Substitutions in a nanobody directed at RecO

The surface that the nanobody covered on RecO, a bacterial DNA repair protein, combined a hydrophobic patch, formed by helices and neighbouring residues, with a rim of charged side chains. All structures and outcomes here came from a computational model, and none was measured at the bench.

The target sequence was: MERYDDDALVLSSVDYGESDRLVTLLTREHGKLTAFAAGARKSKRRFAGALEPFMRLRVHIVETRGSTVRLDGTDIVAGFYAAREDLSLIARALYAVELCRELTRDHEPQPELFALLESYLTRLDAKEAGPTSLLAFELSALAHAGLMPRFDSCSLCGGAPGERPRFDQAHGGAVCEPCGVRARESVAVPVALLSGLRALQEGARTPLPPELRARARGLLNVFIAHHLGRRLKSVDFMAQVGLD

The starting nanobody was: QVQLQESGGGLVQAGGSLRLSCAASERTISDYNMGWFRQGPGKEREFAAAITSSGRRTYYADSVKGRFTISRDNDKNTVYLQMNSLKPDDTAVYYCAAVDARYSSILRLLLGQNYWGQGTQVTVSS

Co-folded model of the target and the binder:
């Protein structure tokens, strides 16, 4: 039996039986864990609402080799309560935690991804996350997962993308027009979109114009779905609530 | 277990209005976050509107904002969806949804992790 404490963000929780929950946590030092939370569904005092998506916690873990991880207790570090009052912020937060859940392997520590997610949720809660901040977050999360889209050169030949570039999610990003003719799934994209996305990858905070943001949203949705093999559930919810 | 029964659906011409009702039984809705979801032909069930147990906050999907209004009447143990300026795209089965606010947040309702009613058909002709 091993007991330890860690910093955590709640990625999801599901009901388990009549009184319990299974909680998926991104922890700073122990990676992604799924933990059993006894009594979470039937007692206001046990966990006190801490097991909701995107809660920031200090968690108390009990673990036996080869056994289910048990959540022994929690302390709320940040609830991000202002974000929970706004449907658009809720949708972005739910997407951010789903993306991190799908980009991570169990028990594999990624403290930089933890810090990235915590920082993004903090900015959402402070109402300081501008209209392109989700795209910047996604590009950073993809980079941590080794899925960095290419925007500054052709993914097939290595040359300049040119004046009529295309995007091909299967080949990892931008392609020049000659290479794109041979890549049947590629789509034409504006030069300004590629340069704007490259700038976001490099840490720029300059907002994209609304039409470019909408096009970027579409490209990243397709890129992520291709590499994960499925569409994230929260993408549909963001579309329903009118993200911008 | 809370039990939910929707009513008020039907056929209406585009631009028209309908009011849906969701009568609850076995439990009083005063402890519940309530909402409406809809499922169009060949589509997944999607969020439409929600109201907190206190009634102080309402949430709307972008496609219905400004046209639909959710309300609650705890004395009648009933939740309403007033639907104005109806469009053919609003054609769907509408489901009432409930989650116990004493143990779960509004987020569980927004995620569709709730008790469901039987549904009521709304058809909007062009």
């Amino acid at each position: 039996m091993e007991r330890y404490d860690d910093d955590a963000l709640v990625l999801s929780s599901v009901d388990y039986g009549e009184s319990d929950r299974l909680v998926t946590l991104l922890t700073r030092e122990h990676g992604k864990l799924t933990a059993f939370a006894a009594g979470a569904r039937k007692s206001k005092r046990r966990f006190a609402g801490a097991l909701e998506p995107f809660m920031r916690l200090r968690v108390h873990i009990v673990e036996t080799r080869g056994s289910t991880v048990r959540l022994d207790g929690t302390d709320i570090v940040a609830g991000f309560y202002a974000a929970r009052e706004d449907l658009s912020l809720i949708a972005r937060a739910l997407y951010a935690v789903e993306l991190c859940r799908e980009l991570t392997r169990d028990h594999e520590p990624q403290p930089e991804l933890f810090a990235l997610l915590e920082s993004y949720l903090t900015r959402l809660d402070a109402k300081e996350a501008g209209p392109t901040s989700l795209l910047a977050f996604e590009l950073s999360a993809l980079a941590h997962a080794g899925l960095m889209p290419r925007f500054d050169s052709c993914s097939l030949c290595g040359g300049a993308p040119g004046e009529r570039p295309r995007f091909d999610q299967a080949h990892g990003g931008a392609v020049c027009e000659p290479c794109g003719v041979r890549a049947r799934e590629s789509v034409a994209v504006p030069v300004a979109l590629l340069s704007g996305l490259r700038a976001l990858q490099e840490g720029a905070r300059t907002p994209l114009p609304p039409e470019l943001r909408a096009r970027a949203r579409g490209l990243l949705n397709v890129f992520i779905a291709h590499h994960l093999g499925r569409r994230l559930k929260s993408v549909d919810f963001m579309a329903q609530v009118g993200l911008d | 277990q809370v039990q939910l029964q929707e009513s008020g659906g039907g056929l209406v011409q585009a631009g028209g209005s309908l009011r849906l009702s969701c009568a609850a039984s076995e439990r009083t809705i005063s402890d519940y976050n309530m909402g409406w979801f809809r499922q169009g032909p060949g589509k997944e069930r999607e969020f439409a509107a929600a109201i907190t147990s206190s009634g102080r906050r309402t949430y709307y999907a972008d496609s219905v904002k400004g046209r639909f209004t959710i309300s609650r009447d705890n004395d009648k143990n009933t939740v309403y969806l007033q639907m104005n300026s109806l469009k053919p795209d609003d054609t769907a089965v509408y489901y009432c949804a409930a989650v116990d606010a004493r143990y779960s947040s509004i987020l569980r309702l927004l995620l569709g992790q709730n008790y469901w009613g039987q549904g009521t058909q709304v058809t909007v002709s062009s």

Residues are numbered sequentially along each chain, without an antibody scheme. Each mutant was built on the best design so far, the incumbent, and compared with it.

The first mutant changed binder serine 104 to tyrosine in CDR3, where the serine hydrogen-bonded to target Arg21. It was predicted to bind about as tightly as the incumbent and was set aside. The ring lay against Arg21, apparently trading a hydrogen bond for packing of similar worth.

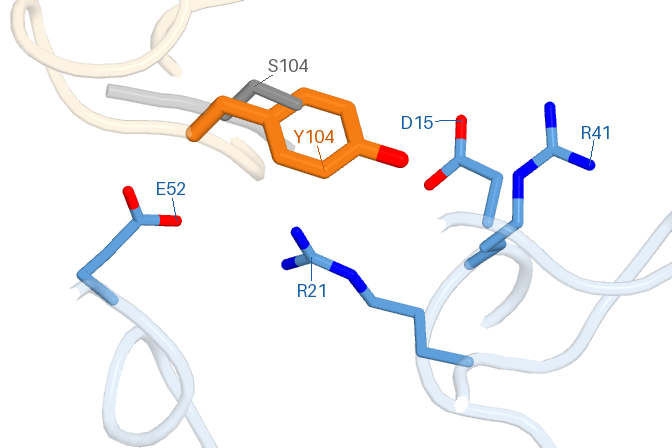
Serine 104 to tyrosine near target Asp15, Arg21, Arg41 and Glu52, with the old side chain gray, the new one orange and target residues blue. These views use one predicted model apiece and draw its polar contacts as dashes; only those that persist from model to model count as bonds in the text.

Three CDR3 substitutions came together next: serine 104 to arginine, arginine 108 to isoleucine and leucine 111 to phenylalanine. Besides the Ser104 bond to Arg21, binder Arg108 had bonded to target Ser13 and formed a salt bridge with Glu52, close to Arg21, while binder Leu111 touched Leu94. Predicted binding was far poorer, and the mutant was dropped. Arg104 paired with target Asp15 but sat near the positive Arg21 and Arg41, Ile108 only grazed the surface, and Phe111 touched Leu94 and Phe237. Repulsion and the lost Glu52 bridge were plausible causes, though neither was isolated.

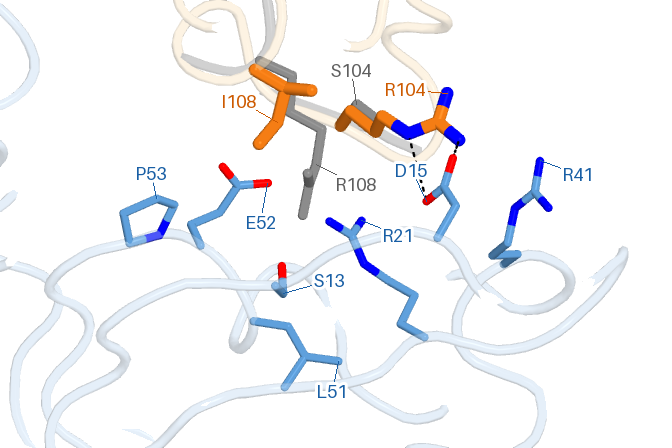
Arginine 108 to isoleucine and serine 104 to arginine near target Ser13, Asp15, Arg21, Arg41 and Glu52.

Another mutant changed binder serine 105 to phenylalanine. The serine had rested against target Glu52 and hydrogen-bonded to it. The substitution made the modelled binder much less sticky and was not kept. No reliable pose emerged, perhaps because the ring could not fit where a small side chain had been.

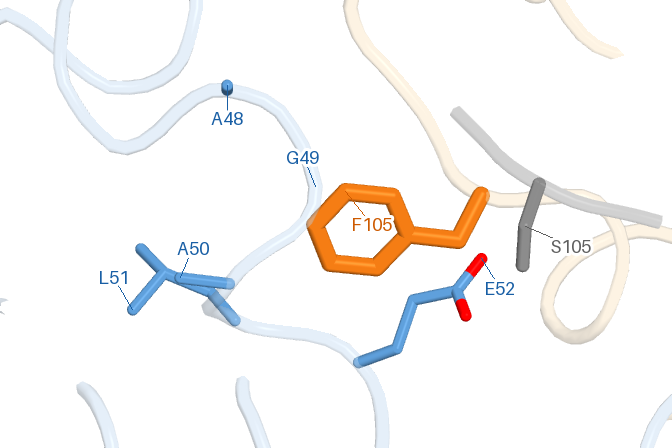
Serine 105 to phenylalanine beside target Ala48, Gly49 and Glu52.

The next mutant combined arginine 57 to lysine in CDR2 with tyrosine 103 to isoleucine and serine 104 to tyrosine. The old binder residues had, respectively, formed a salt bridge with target Glu85, leaned on Lys42 and Lys44, and bonded to Arg21. This variant was predicted to bind more tightly and became the incumbent. Lys57 bonded to the backbone of Glu85, Ile103 lay along target Arg41, Lys42 and Ser43, and Tyr104 bonded to Asp15 and Arg41 while touching Arg21. Since Tyr104 alone had been neutral, the gain probably needed at least one of the other substitutions.

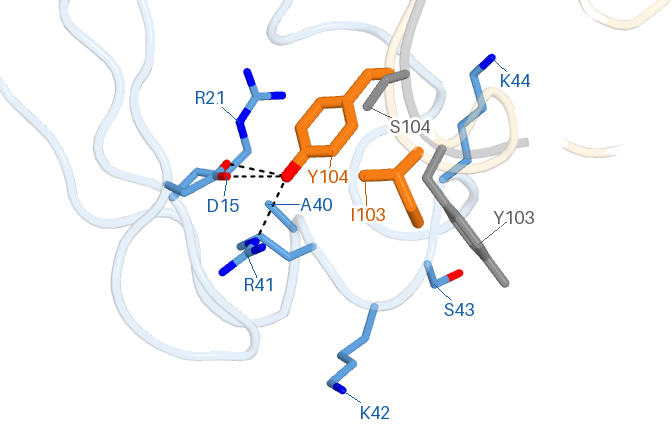
Tyrosine 103 to isoleucine and serine 104 to tyrosine among target Asp15, Arg21 and Arg41 through Lys44.

Binder leucine 107 to valine altered a CDR3 residue nestled against target Pro53, Phe54 and Ile90. Binding was expected to be better, and the valine was carried forward. It kept Pro53 and Phe54 and reached Leu94, while binder Leu110 settled against Ile90. A shorter hydrophobic side chain may have let the loop seat more snugly.

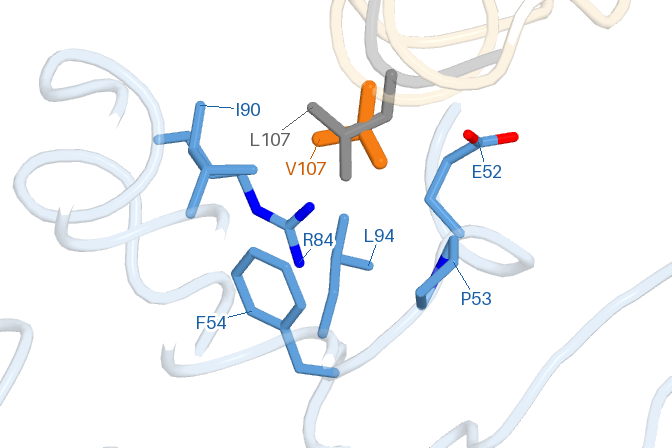
Leucine 107 to valine among target Pro53, Phe54, Ile90 and Leu94.

Then came binder tyrosine 104 to aspartate, replacing a ring that in this incumbent bonded to target Asp15 and lay on Arg21. The modelled binder became stickier, and this mutant took over as incumbent. Asp104 made no lasting contact, so direct interactions did not explain the gain. Binder Val107 added target Arg84 and Ile90, and binder Leu111 added Pro53, although some contacts elsewhere disappeared. The loop may have shifted toward the hydrophobic patch.

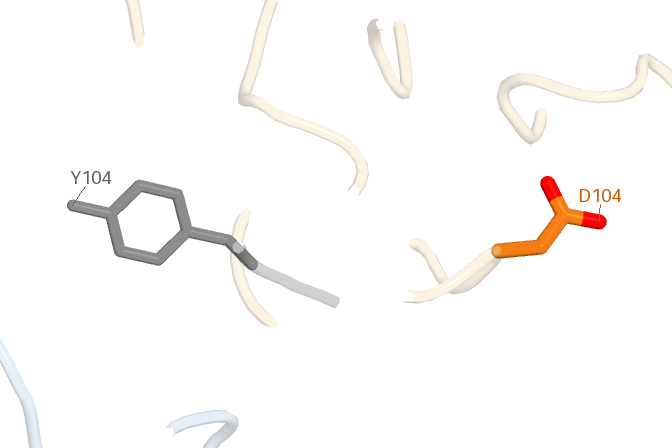
Tyrosine 104 to aspartate, with the old binder laid onto the new pose and no target residue near enough to draw.

Valine 107 to proline, arginine 108 to serine and leucine 110 to tryptophan were tried together. Binder Val107 had filled the patch around target Pro53 and Phe54, Arg108 had paired with Glu52, and Leu110 had touched Ile90 and Phe237. The variant was predicted to bind far less tightly and was discarded. Pro107 retained only Phe54 and Ile90, Ser108 scarcely reached Pro53, and Trp110 met Leu87, Leu94 and Phe237. Thinner packing, an altered backbone or the missing salt bridge could each have contributed.

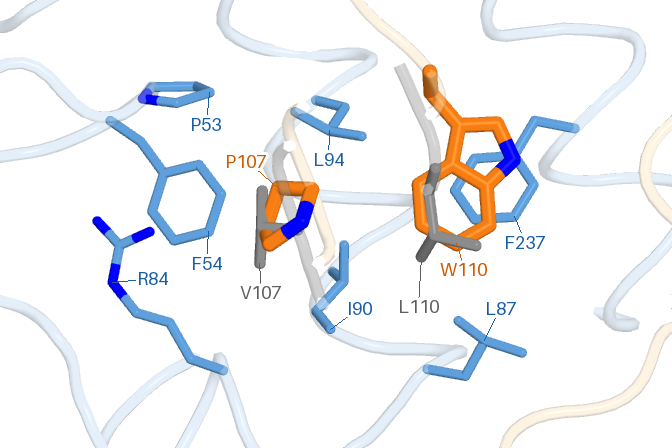
Valine 107 to proline and leucine 110 to tryptophan against target Phe54, Leu87, Ile90, Leu94 and Phe237.

Binder serine 105 to glycine removed a side chain that by now only brushed target Arg84. Predicted binding was comparable, so serine stayed. The glycine backbone hydrogen-bonded to target Glu52. Together with the phenylalanine result, this suggested that small size mattered more here than the hydroxyl.

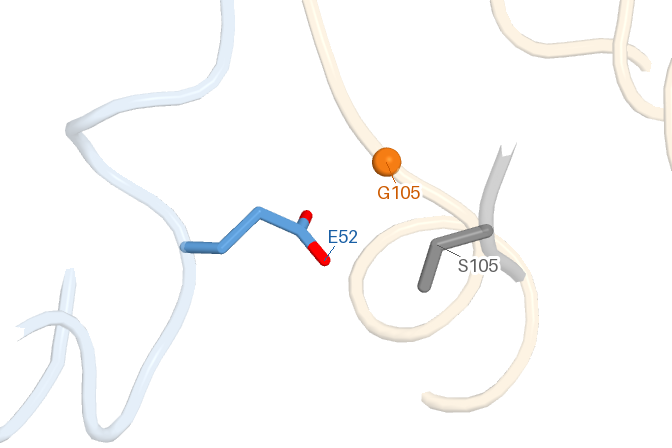
Serine 105 to glycine beside target Glu52, with the old binder laid onto the new pose.

The following mutant carried aspartate 31 to proline in CDR1, arginine 56 to phenylalanine in CDR2 and arginine 102 to serine in CDR3. Binder Asp31 and Arg56 had formed salt bridges with target Lys44 and Glu85, respectively, while Arg102 had bonded to the backbone of Ala40, Arg41 and Ser43 and touched Lys44. These substitutions left the modelled binder less sticky and were not adopted. Pro31 and Phe56 had no stable partners, and Ser102 bonded to target Glu52. Lost polar contacts were a likely cause, but this mutant could not show which mattered.

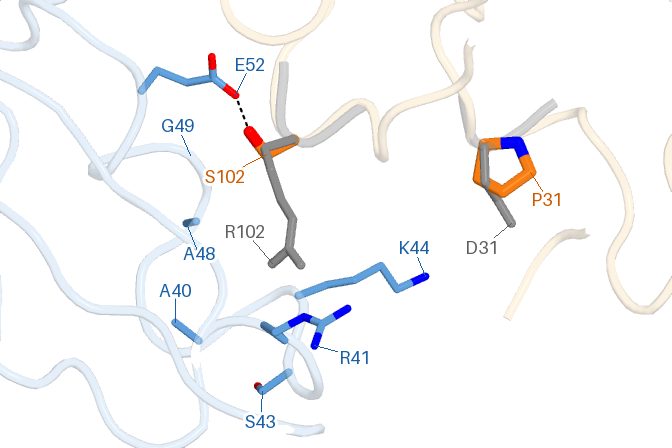
Arginine 102 to serine and aspartate 31 to proline near target Ala40, Arg41, Ser43, Lys44 and Glu52.

Binder valine 107 to threonine exchanged a methyl for a hydroxyl amid target Pro53, Phe54, Arg84, Ile90 and Leu94. The variant was predicted to bind less tightly, and valine remained. Thr107 hydrogen-bonded to Arg84 but gave up the hydrophobic packing, and binder Leu110 lost target Phe237. The two side chains have similar shapes, so polarity was the probable cost.

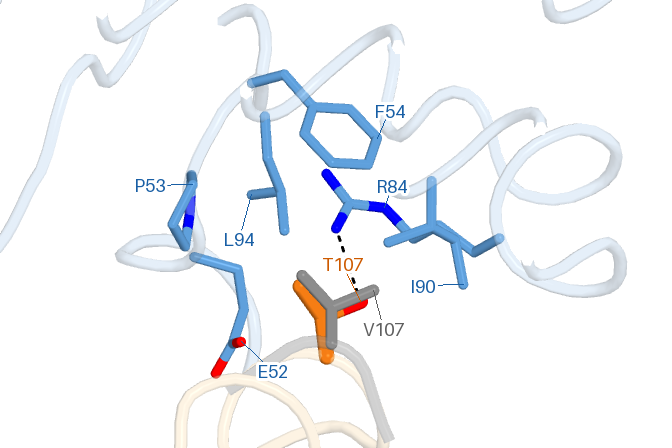
Valine 107 to threonine among target Pro53, Phe54, Arg84, Ile90 and Leu94.

Binder arginine 102 to asparagine shortened the side chain that reached the target backbone at Ala40, Arg41 and Ser43. Binding was expected to be comparable, and the incumbent stood. Asn102 bonded to target Glu52 instead, which may have compensated.

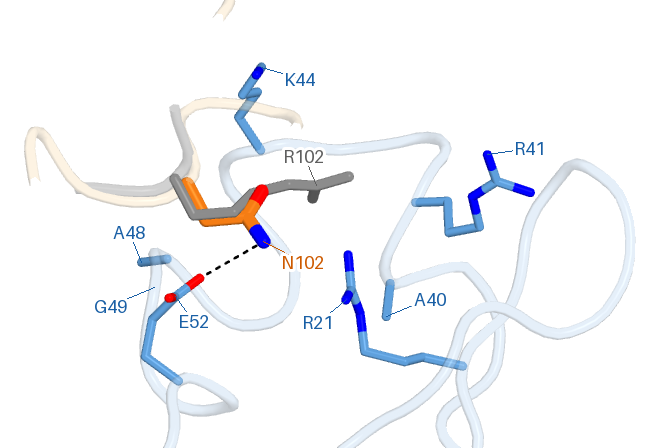
Arginine 102 to asparagine near target Ala40, Arg41, Lys44 and Glu52.

Binder arginine 102 to serine was then made alone, at the same backbone contacts. The modelled binder was no more or less sticky, and arginine was retained. Ser102 also found target Glu52. The earlier loss with this serine therefore probably involved Pro31, Phe56 or both.

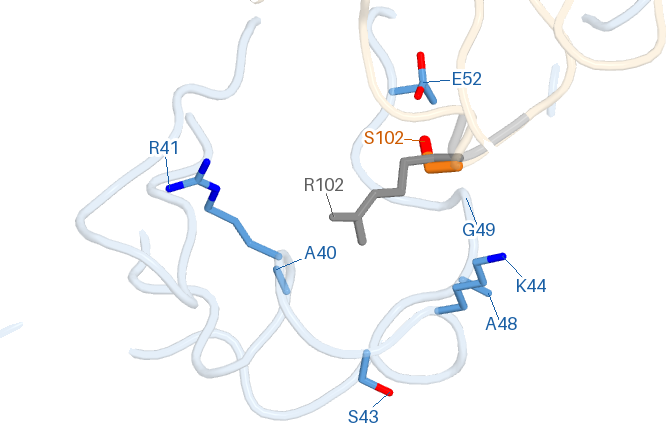
Arginine 102 to serine near target Ala40, Arg41, Ser43, Lys44 and Glu52.

Binder glutamine 113 to tyrosine replaced a CDR3 amide that hydrogen-bonded to the backbone of target Ser13. The variant was predicted to bind less tightly and was passed over. Tyr113 hardly touched Ser13, and binder Val107 lost target Arg84. A new salt bridge from binder Arg108 to target Asp15 apparently did not offset these losses.

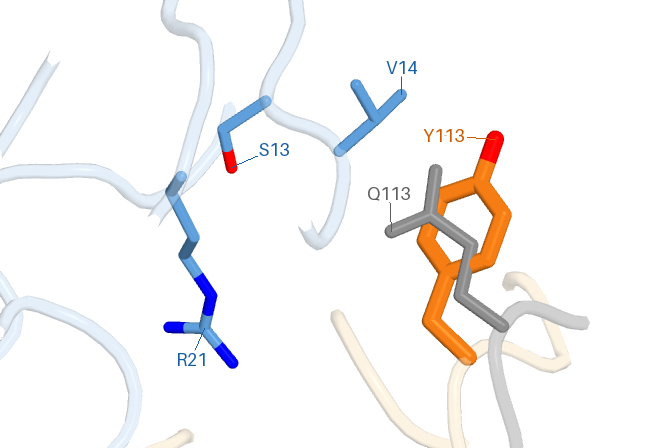
Glutamine 113 to tyrosine beside target Ser13, Val14 and Arg21.

Binder leucine 110 to glutamate changed a residue lying against target Ile90 and Phe237. Predicted binding was much poorer, and leucine was kept. The model found no dependable pose, probably because burying a carboxylate against hydrophobic side chains costs hydration without supplying a partner.

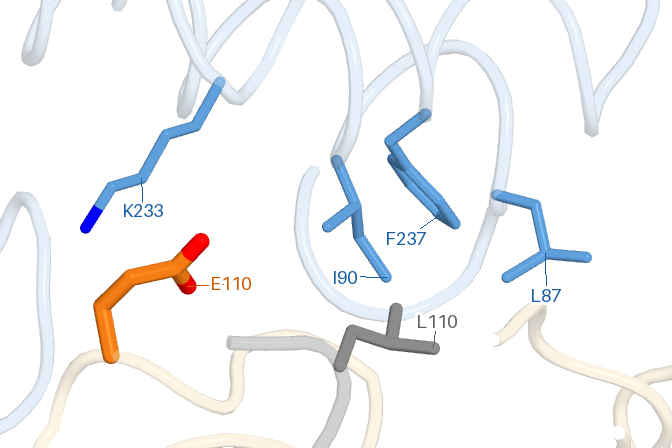
Leucine 110 to glutamate near target Leu87, Ile90, Lys233 and Phe237, with the variant laid onto the earlier pose.

The best design overall carried arginine 57 to lysine, tyrosine 103 to isoleucine, serine 104 to aspartate and leucine 107 to valine. It had a confidently modelled interface and was predicted to bind far better than the starting nanobody.

Its sequence was: QVQLQESGGGLVQAGGSLRLSCAASERTISDYNMGWFRQGPGKEREFAAAITSSGRKTYYADSVKGRFTISRDNDKNTVYLQMNSLKPDDTAVYYCAAVDARIDSIVRLLLGQNYWGQGTQVTVSS

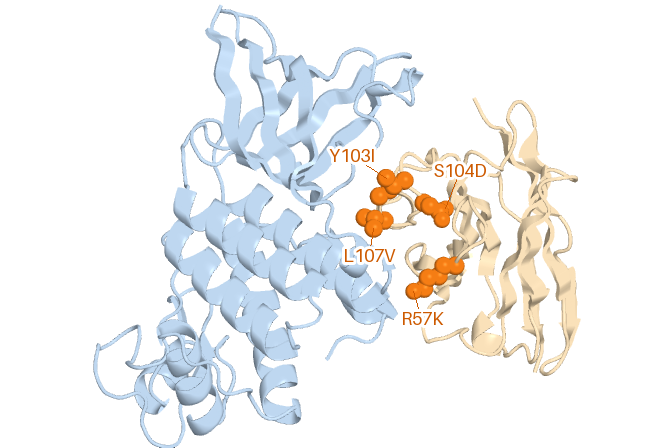
The final complex, with the target pale blue, the binder pale orange and side chains that differ from the start as orange spheres.

The predictions favored a hydrophobic core in which binder Val107, Leu110 and Leu111 covered target Pro53, Phe54, Ile90, Leu94 and Phe237. Valine outperformed both leucine and threonine at 107. Around that core, they favored an amide at binder 113 for the Ser13 backbone and a small residue at 105. Aspartate did best at 104 despite lacking a steady partner, while 102 accepted arginine, asparagine or serine.

The best model also paired binder Arg108 with target Glu52, binder Arg56 and Lys57 with Glu85, and binder Asp31 with Lys44. These charges looked worth keeping, although they were changed only in combinations. The clearest things to avoid, according to the predictions, were polarity at binder 107, a negative charge at 110, and aromatic rings at 105 or 113.